The starting design was an antibody Fv, modelled against a nuclear transport factor 2 family protein from an unclassified Paenarthrobacter. It sat mainly on the target's helices, with contacts from both chains.

The target's sequence was MASIDELVRNYYLRVDEDPATVHELFCQDAAYHRPGYGALVGRERLRQFYGQERVIASGNHRLKEVLIADQSAAVRGDFEGKGHSGEDLRVSFADFFTFKEGLIQDRTTYFFMPKV

The Fv began as VH: DVQLQESGPSLVKPSQTLSLTCSVTGDSVTSGFWSWIRKFPGNRLEYMGFVFFNGNAEYNPSLKSRISITRDTSKNQYYLDLNSVTTEDTATYYCANVSKGYWGQGTLVTVSA VL: DIVLTQSPATLSVTPGNSVSLSCRASQSISNELHWYQQKSHESPRLLIKYVNELQSGIPSRFSGSGSGTDFTLSINSVETEDFGMYFCQQSWDRLRTFGGGTKLEIK

Here is the predicted structure of the unmutated complex.
């Protein structure tokens, strides 16, 4: 079984290269929590999100820090890309992952955006 | 355009190890699940196992003691080793990425004394 | 293992008639059921993903339905090019499994 570090880095490579298959990296009952959506629960819901609903048409995640503890990881980094209408997308992000048997059980995303 | 091509022996003797290579072009073996599937006489398909995008493999429990699937990312290839074959292992062997619908053309391997 | 049972094992049909092929899963697999066609001396060809998502280049006479444990592939007005083997395949478990297949042959 791959290390948690390898699973995390491979997730970002996969989501950048082939988002239509990313749902396969998740547990059957996994959940993704991110700004702009209610909880995205289950592999089919994630397939719809990653394959059809993402605002991102293309881009790259650059990981600045990856912290590992047991079956969990915390990541921060920067994303640069394009939306489906050609608009520039740039954001700093943090992700928290939990893993079960080599698959993502939970992913939670925070964007670096001032509200207060 | 993604292409998968199996290569290896067409005849293997009982008790030997069957070794096959899948050469992949147009996609990376680090991308997704890369599998070996075999078709027996009588048209039954068996999913043998896969190598994961991180290099680990998972196997059909019926083959777990005899099977190994590995990869070489520098050559963009992945491999099947099936130990201690018998005549019941005679089949057409395919490399495939079933999620993406990519299949090699298949290679018939006959296990015979 | 998730067992997929296909029926009938063989279907004889005159071109122009319509047919339905059945696939039943041993446990719920939600919508993670896919259909392949394999003609003699060819590799399997993906027809439909996720029950009813027809793949590019596949004629519209093919369609799929079902959910959970019971799934159907339908071919409206069978053509001579449609004869061959049909397999269902599940992706609910990471270790995929295939059904035993249905042979579609000319009557």
């Amino acid at each position: 079984m791959a290390s948690i570090d390898e699973l995390v880095r491979n997730y970002y490579l996969r989501v950048d290269e082939d988002p239509a298959t990313v749902h396969e990296l998740f547990c059957q009952d996994a959940a993704y929590h991110r700004p702009g959506y209610g909880a995205l629960v289950g592999r089919e819901r994630l397939r719809q999100f990653y394959g059809q609903e993402r605002v991102i048409a293309s881009g790259n995640h650059r990981l600045k820090e990856v912290l590992i503890a047991d079956q969990s990881a915390a990541v921060r980094g920067d994303f640069e890309g394009k939306g489906h209408s050609g608009e520039d997308l740039r954001v700093s992000f943090a992700d928290f992952f939990t893993f079960k048997e080599g698959l993502i059980q939970d992913r939670t995303t925070y964007f670096f955006m001032p509200k207060v | 355009d993604v292409q998968l091509q199996e290569s290896g022996p067409s005849l293997v003797k009982p008790s030997q190890t069957l070794s096959l290579t899948c050469s992949v072009t147009g996609d990376s073996v680090t991308s997704g699940f890369w599998s070996w599937i075999r078709k027996f006489p009588g048209n039954r398909l068996e999913y043998m196992g896969f190598v994961f995008f991180n290099g680990n493999a998972e196997y059909n429990p019926s083959l777990k003691s005899r099977i190994s699937i590995t990869r070489d990312t520098s050559k963009n290839q992945y491999y099947l080793d099936l130990n201690s074959v018998t005549t019941e292992d005679t089949a057409t062997y395919y490399c495939a990425n079933v999620s993406k619908g990519y299949w090699g053309q298949g290679t018939l391997v006959t296990v015979s004394a | 293992d998730i067992v997929l049972t296909q029926s009938p094992a063989t279907l004889s049909v005159t071109p122009g008639n319509s047919v339905s092929l059945s696939c039943r899963a041993s446990q719920s697999i939600s919508n993670e059921l896919h259909w392949y066609q394999q003609k003699s001396h060819e590799s399997p060809r993906l027809l439909i993903k996720y029950v009813n998502e027809l793949q590019s280049g596949i004629p519209s006479r093919f369609s799929g339905s079902g959910s959970g444990t019971d799934f159907t592939l339908s071919i409206n007005s069978v053509e001579t090019e449609d004869f061959g083997m049909y397999f269902c395949q599940q992706s609910w478990d990471r270790l995929r499994t295939f059904g035993g297949g249905t042979k579609l042959e000319i009557k």

Numbering runs sequentially along each chain. Structures and binding effects alike were computed, not measured, and may be mistaken.

Heavy-chain Phe53 lay against the target's Leu7, Asn10 and Leu25, while heavy-chain Ser99 hydrogen-bonded to Glu24 and Lys100 paired with Asp18. Light-chain Glu32 and Glu53 formed salt bridges with the target's Arg43 and Arg47, and light-chain Tyr50 hydrogen-bonded to His23.

The first trial changed heavy-chain phenylalanine 52 to glutamine, and the predicted effect was positive. The ring in CDR-H2 had only grazed the target's Gly102 and Leu103. Glutamine made no lasting contact, but heavy-chain Asn54 gained a hydrogen bond to the target's Glu6, so the benefit may have been indirect. The substitution was kept.

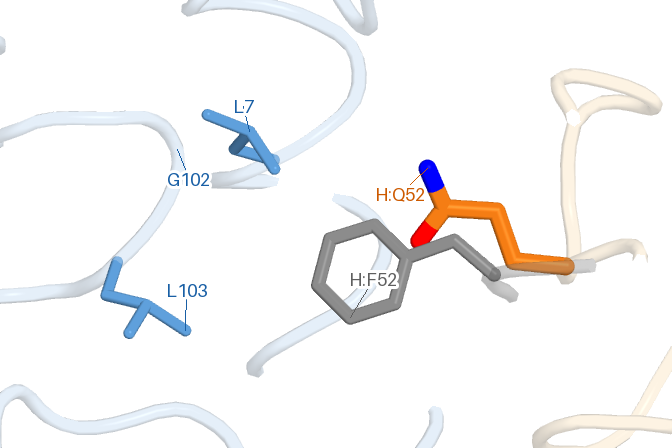
Heavy-chain phenylalanine 52 to glutamine near target Leu7, Gly102 and Leu103, with the old side chain gray, the new orange and the target's residues blue. Dashes in these pictures mark polar contacts in a single prediction; the text goes by what most predictions agree on, which may be fewer bonds.

Next, heavy-chain phenylalanine 53 to histidine was predicted to bind much worse than the best design so far. Phenylalanine had rested against the target's Glu6, Leu7 and Asn10, and the variant could not be placed reliably. A smaller, more polar ring probably covered this helical surface poorly.

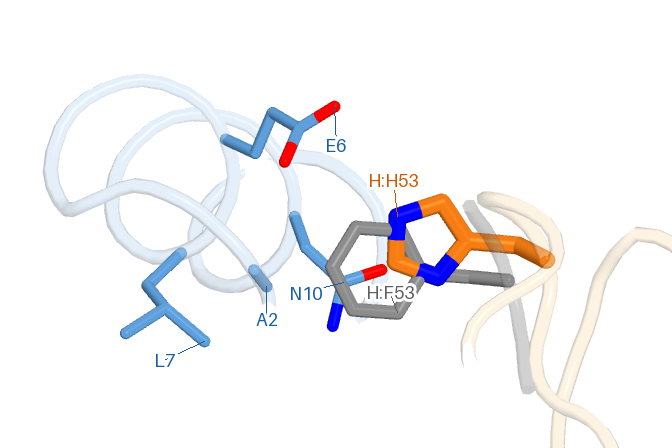
Heavy-chain phenylalanine 53 to histidine, overlaid on the earlier pose, with target Ala2, Glu6, Leu7 and Asn10.

For heavy-chain phenylalanine 33 to leucine, in CDR-H1, the predicted effect was strongly negative. No dependable binding position emerged. The ring's faint contacts with the target's Arg14 and Glu24 hardly explained this; perhaps it supported the surrounding loops.

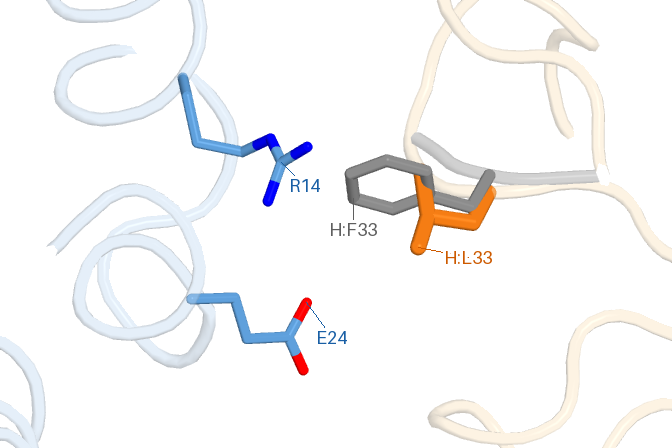
Heavy-chain phenylalanine 33 to leucine, overlaid on the earlier pose, with target Arg14 and Glu24.

The fourth trial, light-chain glutamate 53 to glutamine, gave a design predicted to bind worse. This CDR-L2 glutamate had paired with the target's Arg47 despite lying near the like-charged Glu44. Glutamine instead hydrogen-bonded to the target's Glu24, with the Fv repositioned. The salt bridge was apparently worth more than relief from the repulsion.

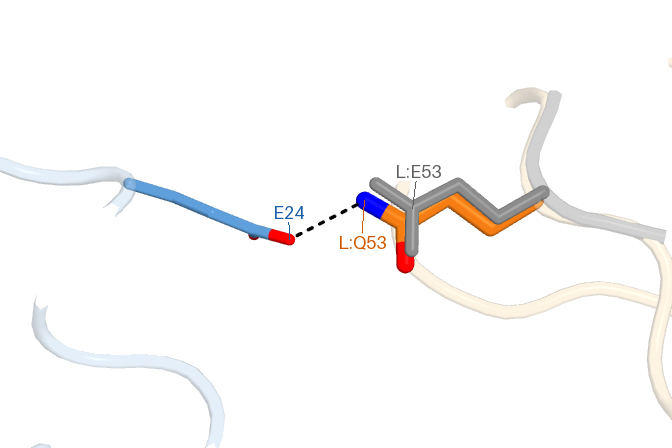
Light-chain glutamate 53 to glutamine beside target Glu24, with the old binder overlaid on the new pose.

Changing heavy-chain phenylalanine 53 to isoleucine had a negative predicted effect. Contact moved from the target's Glu6, Leu7 and Asn10 to Asn10 and Leu13, and heavy-chain Asn54 and Asn56 lost their hydrogen bonds to the target's Glu6 and Met1 backbone. Taken with histidine, this suggested that the site needed a side chain both broad and nonpolar.

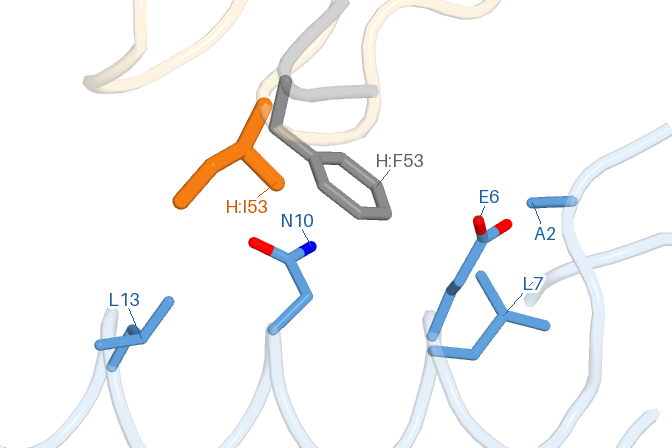
Heavy-chain phenylalanine 53 to isoleucine, with target Ala2, Glu6, Leu7, Asn10 and Leu13.

With light-chain arginine 94 to phenylalanine, in CDR-L3, the Fv was predicted to bind far worse. Both side chains lay against the target's Leu103, though heavy-chain Asn56 lost its bond to the Met1 backbone. Arginine's charge may have suited the nearby target Glu101, but the contacts left the size of the drop unexplained.

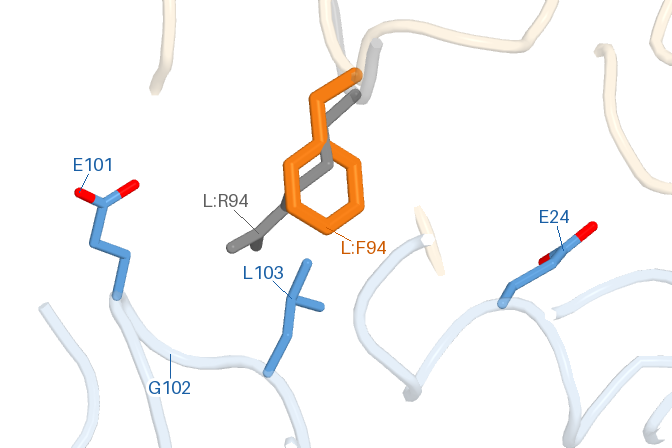
Light-chain arginine 94 to phenylalanine, with target Glu24, Glu101, Gly102 and Leu103.

The seventh trial combined heavy-chain asparagine 56 to aspartate and serine 99 to isoleucine with light-chain glutamate 32 to tyrosine and tyrosine 50 to histidine. The predicted effect was very negative. The old residues' polar links to the target's Met1, Glu24, Arg43 and His23 disappeared as the Fv shifted. Light-chain Tyr32 now met the target's Asn10, Arg14 and Leu25, light-chain His50 met Arg14 and Thr21, and heavy-chain Ile99 met Glu17 and Asp18. These contacts seemingly could not compensate, though no single substitution could be blamed.

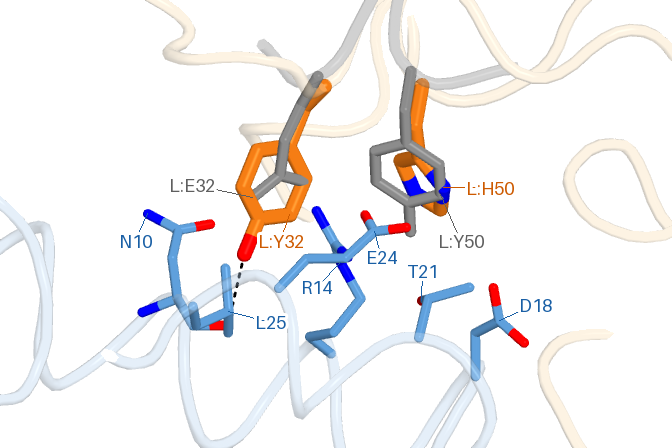
Light-chain tyrosine 50 to histidine and glutamate 32 to tyrosine, with target Asn10, Arg14, Thr21 and Leu25 and the old binder overlaid on the new pose.

Then came heavy-chain asparagine 54 to phenylalanine, together with light-chain asparagine 31 to arginine, glutamate 53 to tyrosine and serine 91 to tyrosine. This design was predicted to bind much worse. The old hydrogen bonds to the target's Glu6 and Glu44 went, as did the Arg47 salt bridge. In a changed orientation, heavy-chain Phe54 reached the target's Glu80, while light-chain Tyr53 reached Thr21 and Tyr91 bonded to Glu17. The added bulk may have been too much for the original fit.

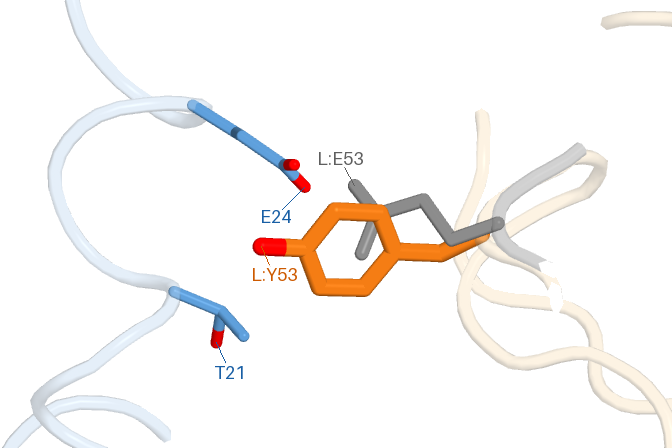
Light-chain glutamate 53 to tyrosine, with target Thr21 and Glu24 and the old binder overlaid on the new pose.

The ninth trial changed heavy-chain threonine 30 to arginine, serine 31 to isoleucine, asparagine 54 to lysine and asparagine 56 to aspartate. It was predicted to bind better. In CDR-H1, where neither old residue had held a contact, Ile31 settled against the target's Leu13 and Glu17, and Arg30 brushed Leu13. Heavy-chain Lys54 and Asp56 gave up their predecessors' hydrogen bonds and rested against the target's Glu6 and Ala2. Light-chain Arg96 also gained a salt bridge to the target's Glu24. Covering the exposed leucine plausibly helped, but the credit belonged to the group, and all four were carried forward.

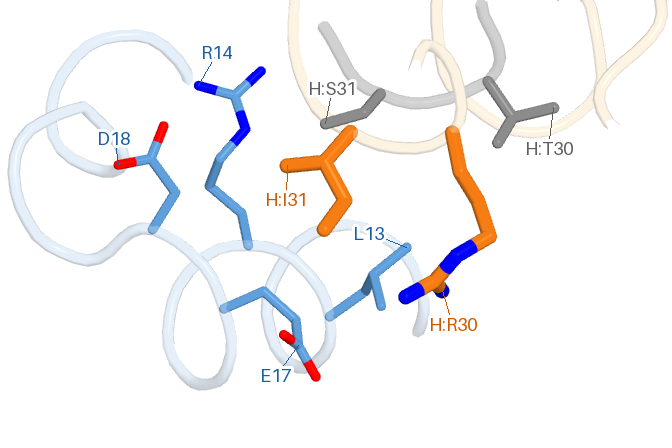
Heavy-chain serine 31 to isoleucine and threonine 30 to arginine, with target Leu13, Arg14, Glu17 and Asp18.

On that background, heavy-chain glutamate 58 to isoleucine had a positive predicted effect. Neither residue held a contact with the target, so any benefit seemed indirect, perhaps from reshaping CDR-H2 or removing a charge. Heavy-chain Gln52 gained a hydrogen bond to the target's Arg14, Arg30 closed on Leu13, and Phe53 exchanged Leu13 for Ala2, although Lys54 left Glu6. This became the best design so far.

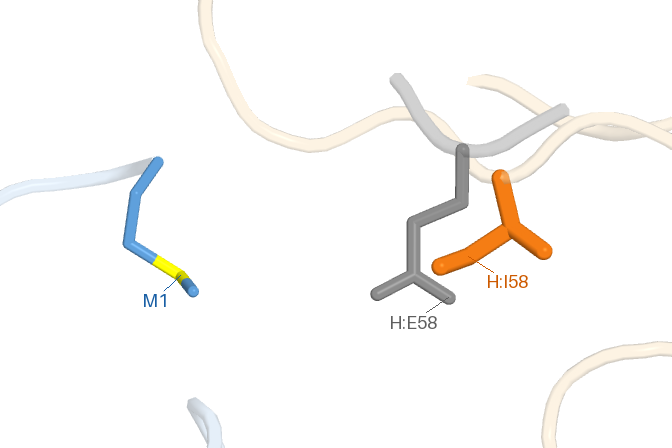
Heavy-chain glutamate 58 to isoleucine, with target Met1.

Light-chain tyrosine 50 to aspartate was predicted to bind far worse. Tyrosine had hydrogen-bonded to the target's His23 and lain along Arg47; the variant found no convincing placement. Aspartate was probably too short for either role, and it added negative charge near the target's Glu44.

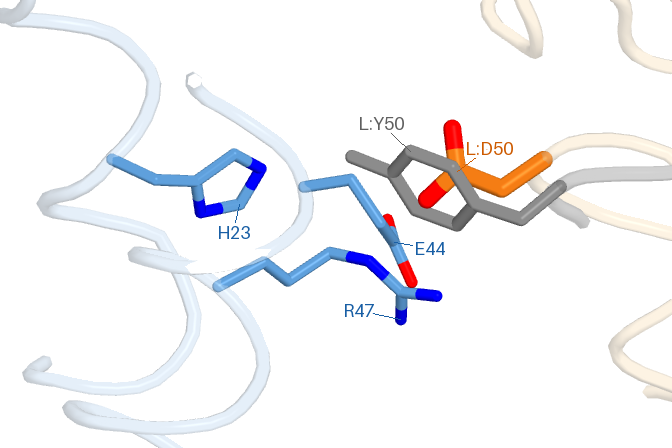
Light-chain tyrosine 50 to aspartate, overlaid on the earlier pose, with target His23, Glu44 and Arg47.

The twelfth trial joined heavy-chain isoleucine 31 to threonine, glycine 55 to glutamate and aspartate 56 to glycine with light-chain glutamate 53 to aspartate. The predicted effect was strongly negative. Heavy-chain Thr31 reached the target's Leu13 but no longer Glu17, position 55 lost its backbone bond to Ala2, and Gln52 lost its bonds to Asn10 and Arg14. The shorter light-chain Asp53 missed the target's Arg47. Gains, including a salt bridge from heavy-chain Arg30 to the target's Glu17, apparently fell short.

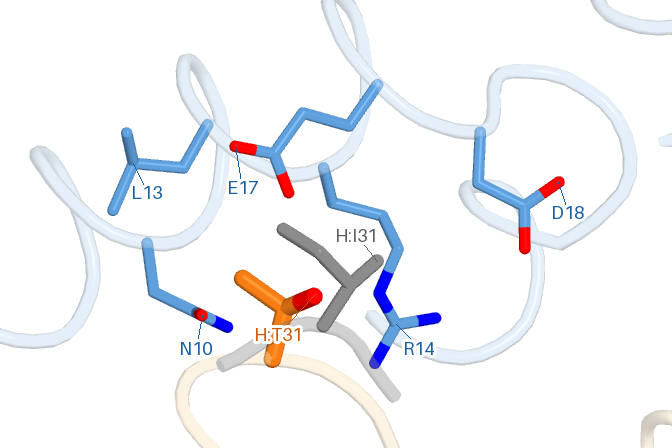
Heavy-chain isoleucine 31 to threonine, with target Asn10, Leu13, Arg14, Glu17 and Asp18.

When light-chain serine 91 was changed to arginine, the Fv was predicted to bind much worse. Serine had only skimmed the target's Arg43, and the variant's position was uncertain. A long, positive side chain may have crowded and repelled that arginine.

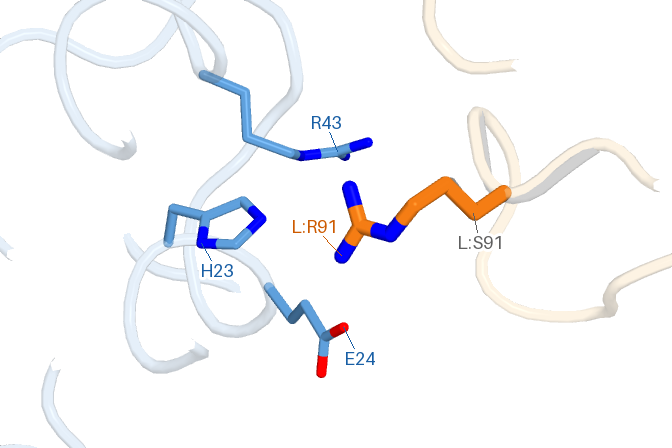
Light-chain serine 91 to arginine, overlaid on the earlier pose, with target His23, Glu24 and Arg43.

The next trial returned heavy-chain isoleucine 31 to serine and glutamine 52 to phenylalanine, and changed light-chain serine 30 to valine and aspartate 93 to threonine. Its predicted effect was very negative, and no reliable complex formed. The two light-chain positions had made little or no contact. The reversions removed the side chains engaging the target's Leu13, Glu17, Asn10 and Arg14, a plausible but unisolated cause.

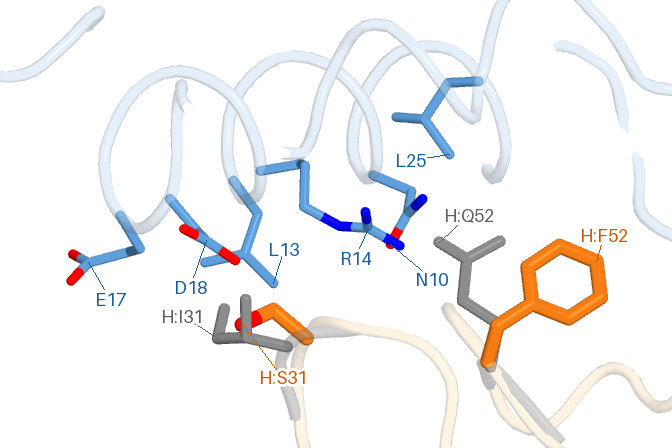
Heavy-chain isoleucine 31 to serine and glutamine 52 to phenylalanine, overlaid on the earlier pose, with target Asn10, Leu13, Arg14 and Glu17.

For heavy-chain glycine 55 to leucine, the predicted effect was sharply negative. Leucine touched the target's Ala2 and Leu7, and neighboring residues gained contacts, but glycine's backbone bond to Ala2 vanished. Heavy-chain Gln52 also lost both hydrogen bonds, and Arg30 left the target's Leu13. Glycine probably allowed a close approach that a side chain disrupted, even one offering hydrophobic contact.

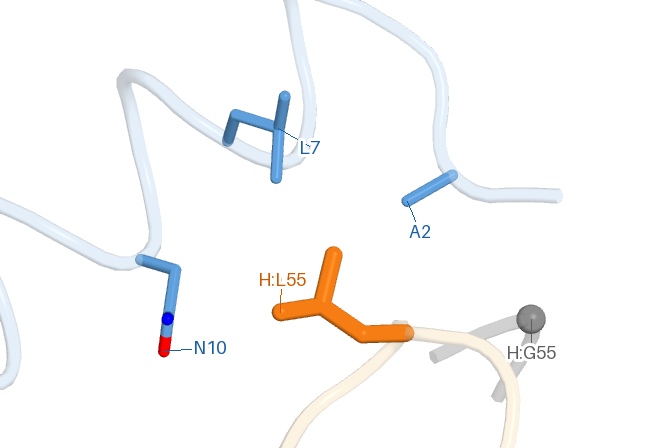
Heavy-chain glycine 55 to leucine, with target Ala2, Leu7 and Asn10.

Another trial combined heavy-chain isoleucine 31 to valine and serine 99 to leucine with light-chain aspartate 93 to threonine and arginine 96 to glutamine. It was predicted to bind far worse, and could not be positioned with confidence. Heavy-chain Ser99 and light-chain Arg96 had both held the target's Glu24. Leucine's side chain cannot hydrogen-bond and glutamine carries no charge, so that anchor may have failed, though the shorter valine could also have contributed.

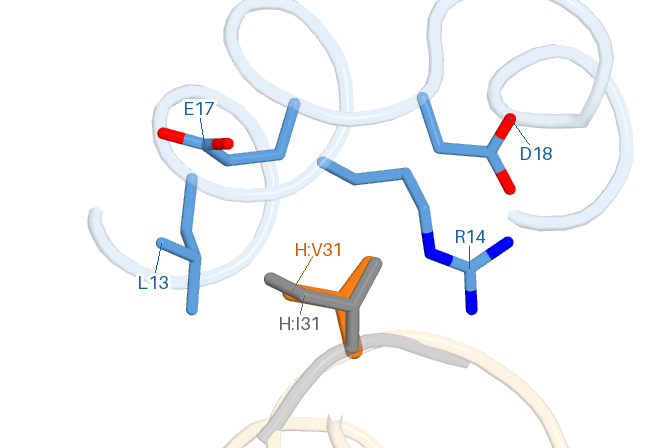
Heavy-chain isoleucine 31 to valine, overlaid on the earlier pose, with target Leu13, Arg14, Glu17 and Asp18.

The best design overall came from the tenth trial. It was predicted to bind far better than the start, with a confidently modelled interface. It carried heavy-chain Arg30, Ile31, Gln52, Lys54, Asp56 and Ile58, with the light chain unchanged.

Its sequence was VH: DVQLQESGPSLVKPSQTLSLTCSVTGDSVRIGFWSWIRKFPGNRLEYMGFVQFKGDAIYNPSLKSRISITRDTSKNQYYLDLNSVTTEDTATYYCANVSKGYWGQGTLVTVSA VL: DIVLTQSPATLSVTPGNSVSLSCRASQSISNELHWYQQKSHESPRLLIKYVNELQSGIPSRFSGSGSGTDFTLSINSVETEDFGMYFCQQSWDRLRTFGGGTKLEIK

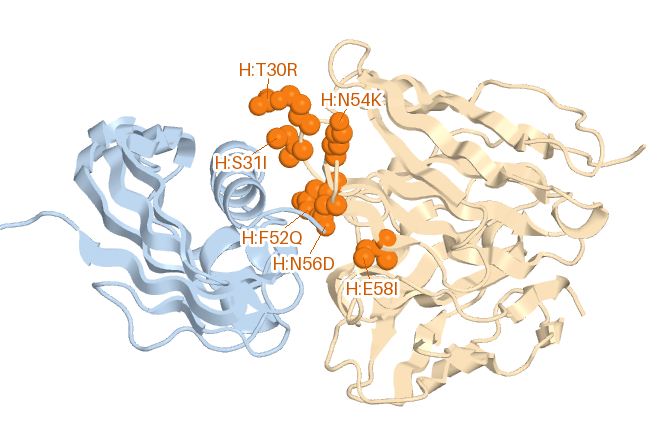
The final complex, with the target pale blue, the binder pale orange and side chains differing from the start as orange spheres.

What the predictions favored, on the heavy chain, was close coverage of the target's first helix: phenylalanine at 53 over Ala2, Glu6 and Asn10, glutamine at 52 bonding to Asn10 and Arg14, and glycine at 55 for backbone pairing. Arg30 and Ile31 covered the target's Leu13, although their individual worth was untested. The target's Glu24 was met by heavy-chain Phe33 and Ser99 and light-chain Arg96, and its Asp18 by heavy-chain Lys100.

On the light chain, the favored design had glutamates at 32 and 53 for the target's Arg43 and Arg47, tyrosine at 50 for His23, and arginine at 94 beside Leu103. The predictions argued against shrinking the contacting aromatic rings, neutralizing a salt bridge, or adding bulk at heavy-chain 55 and light-chain 91.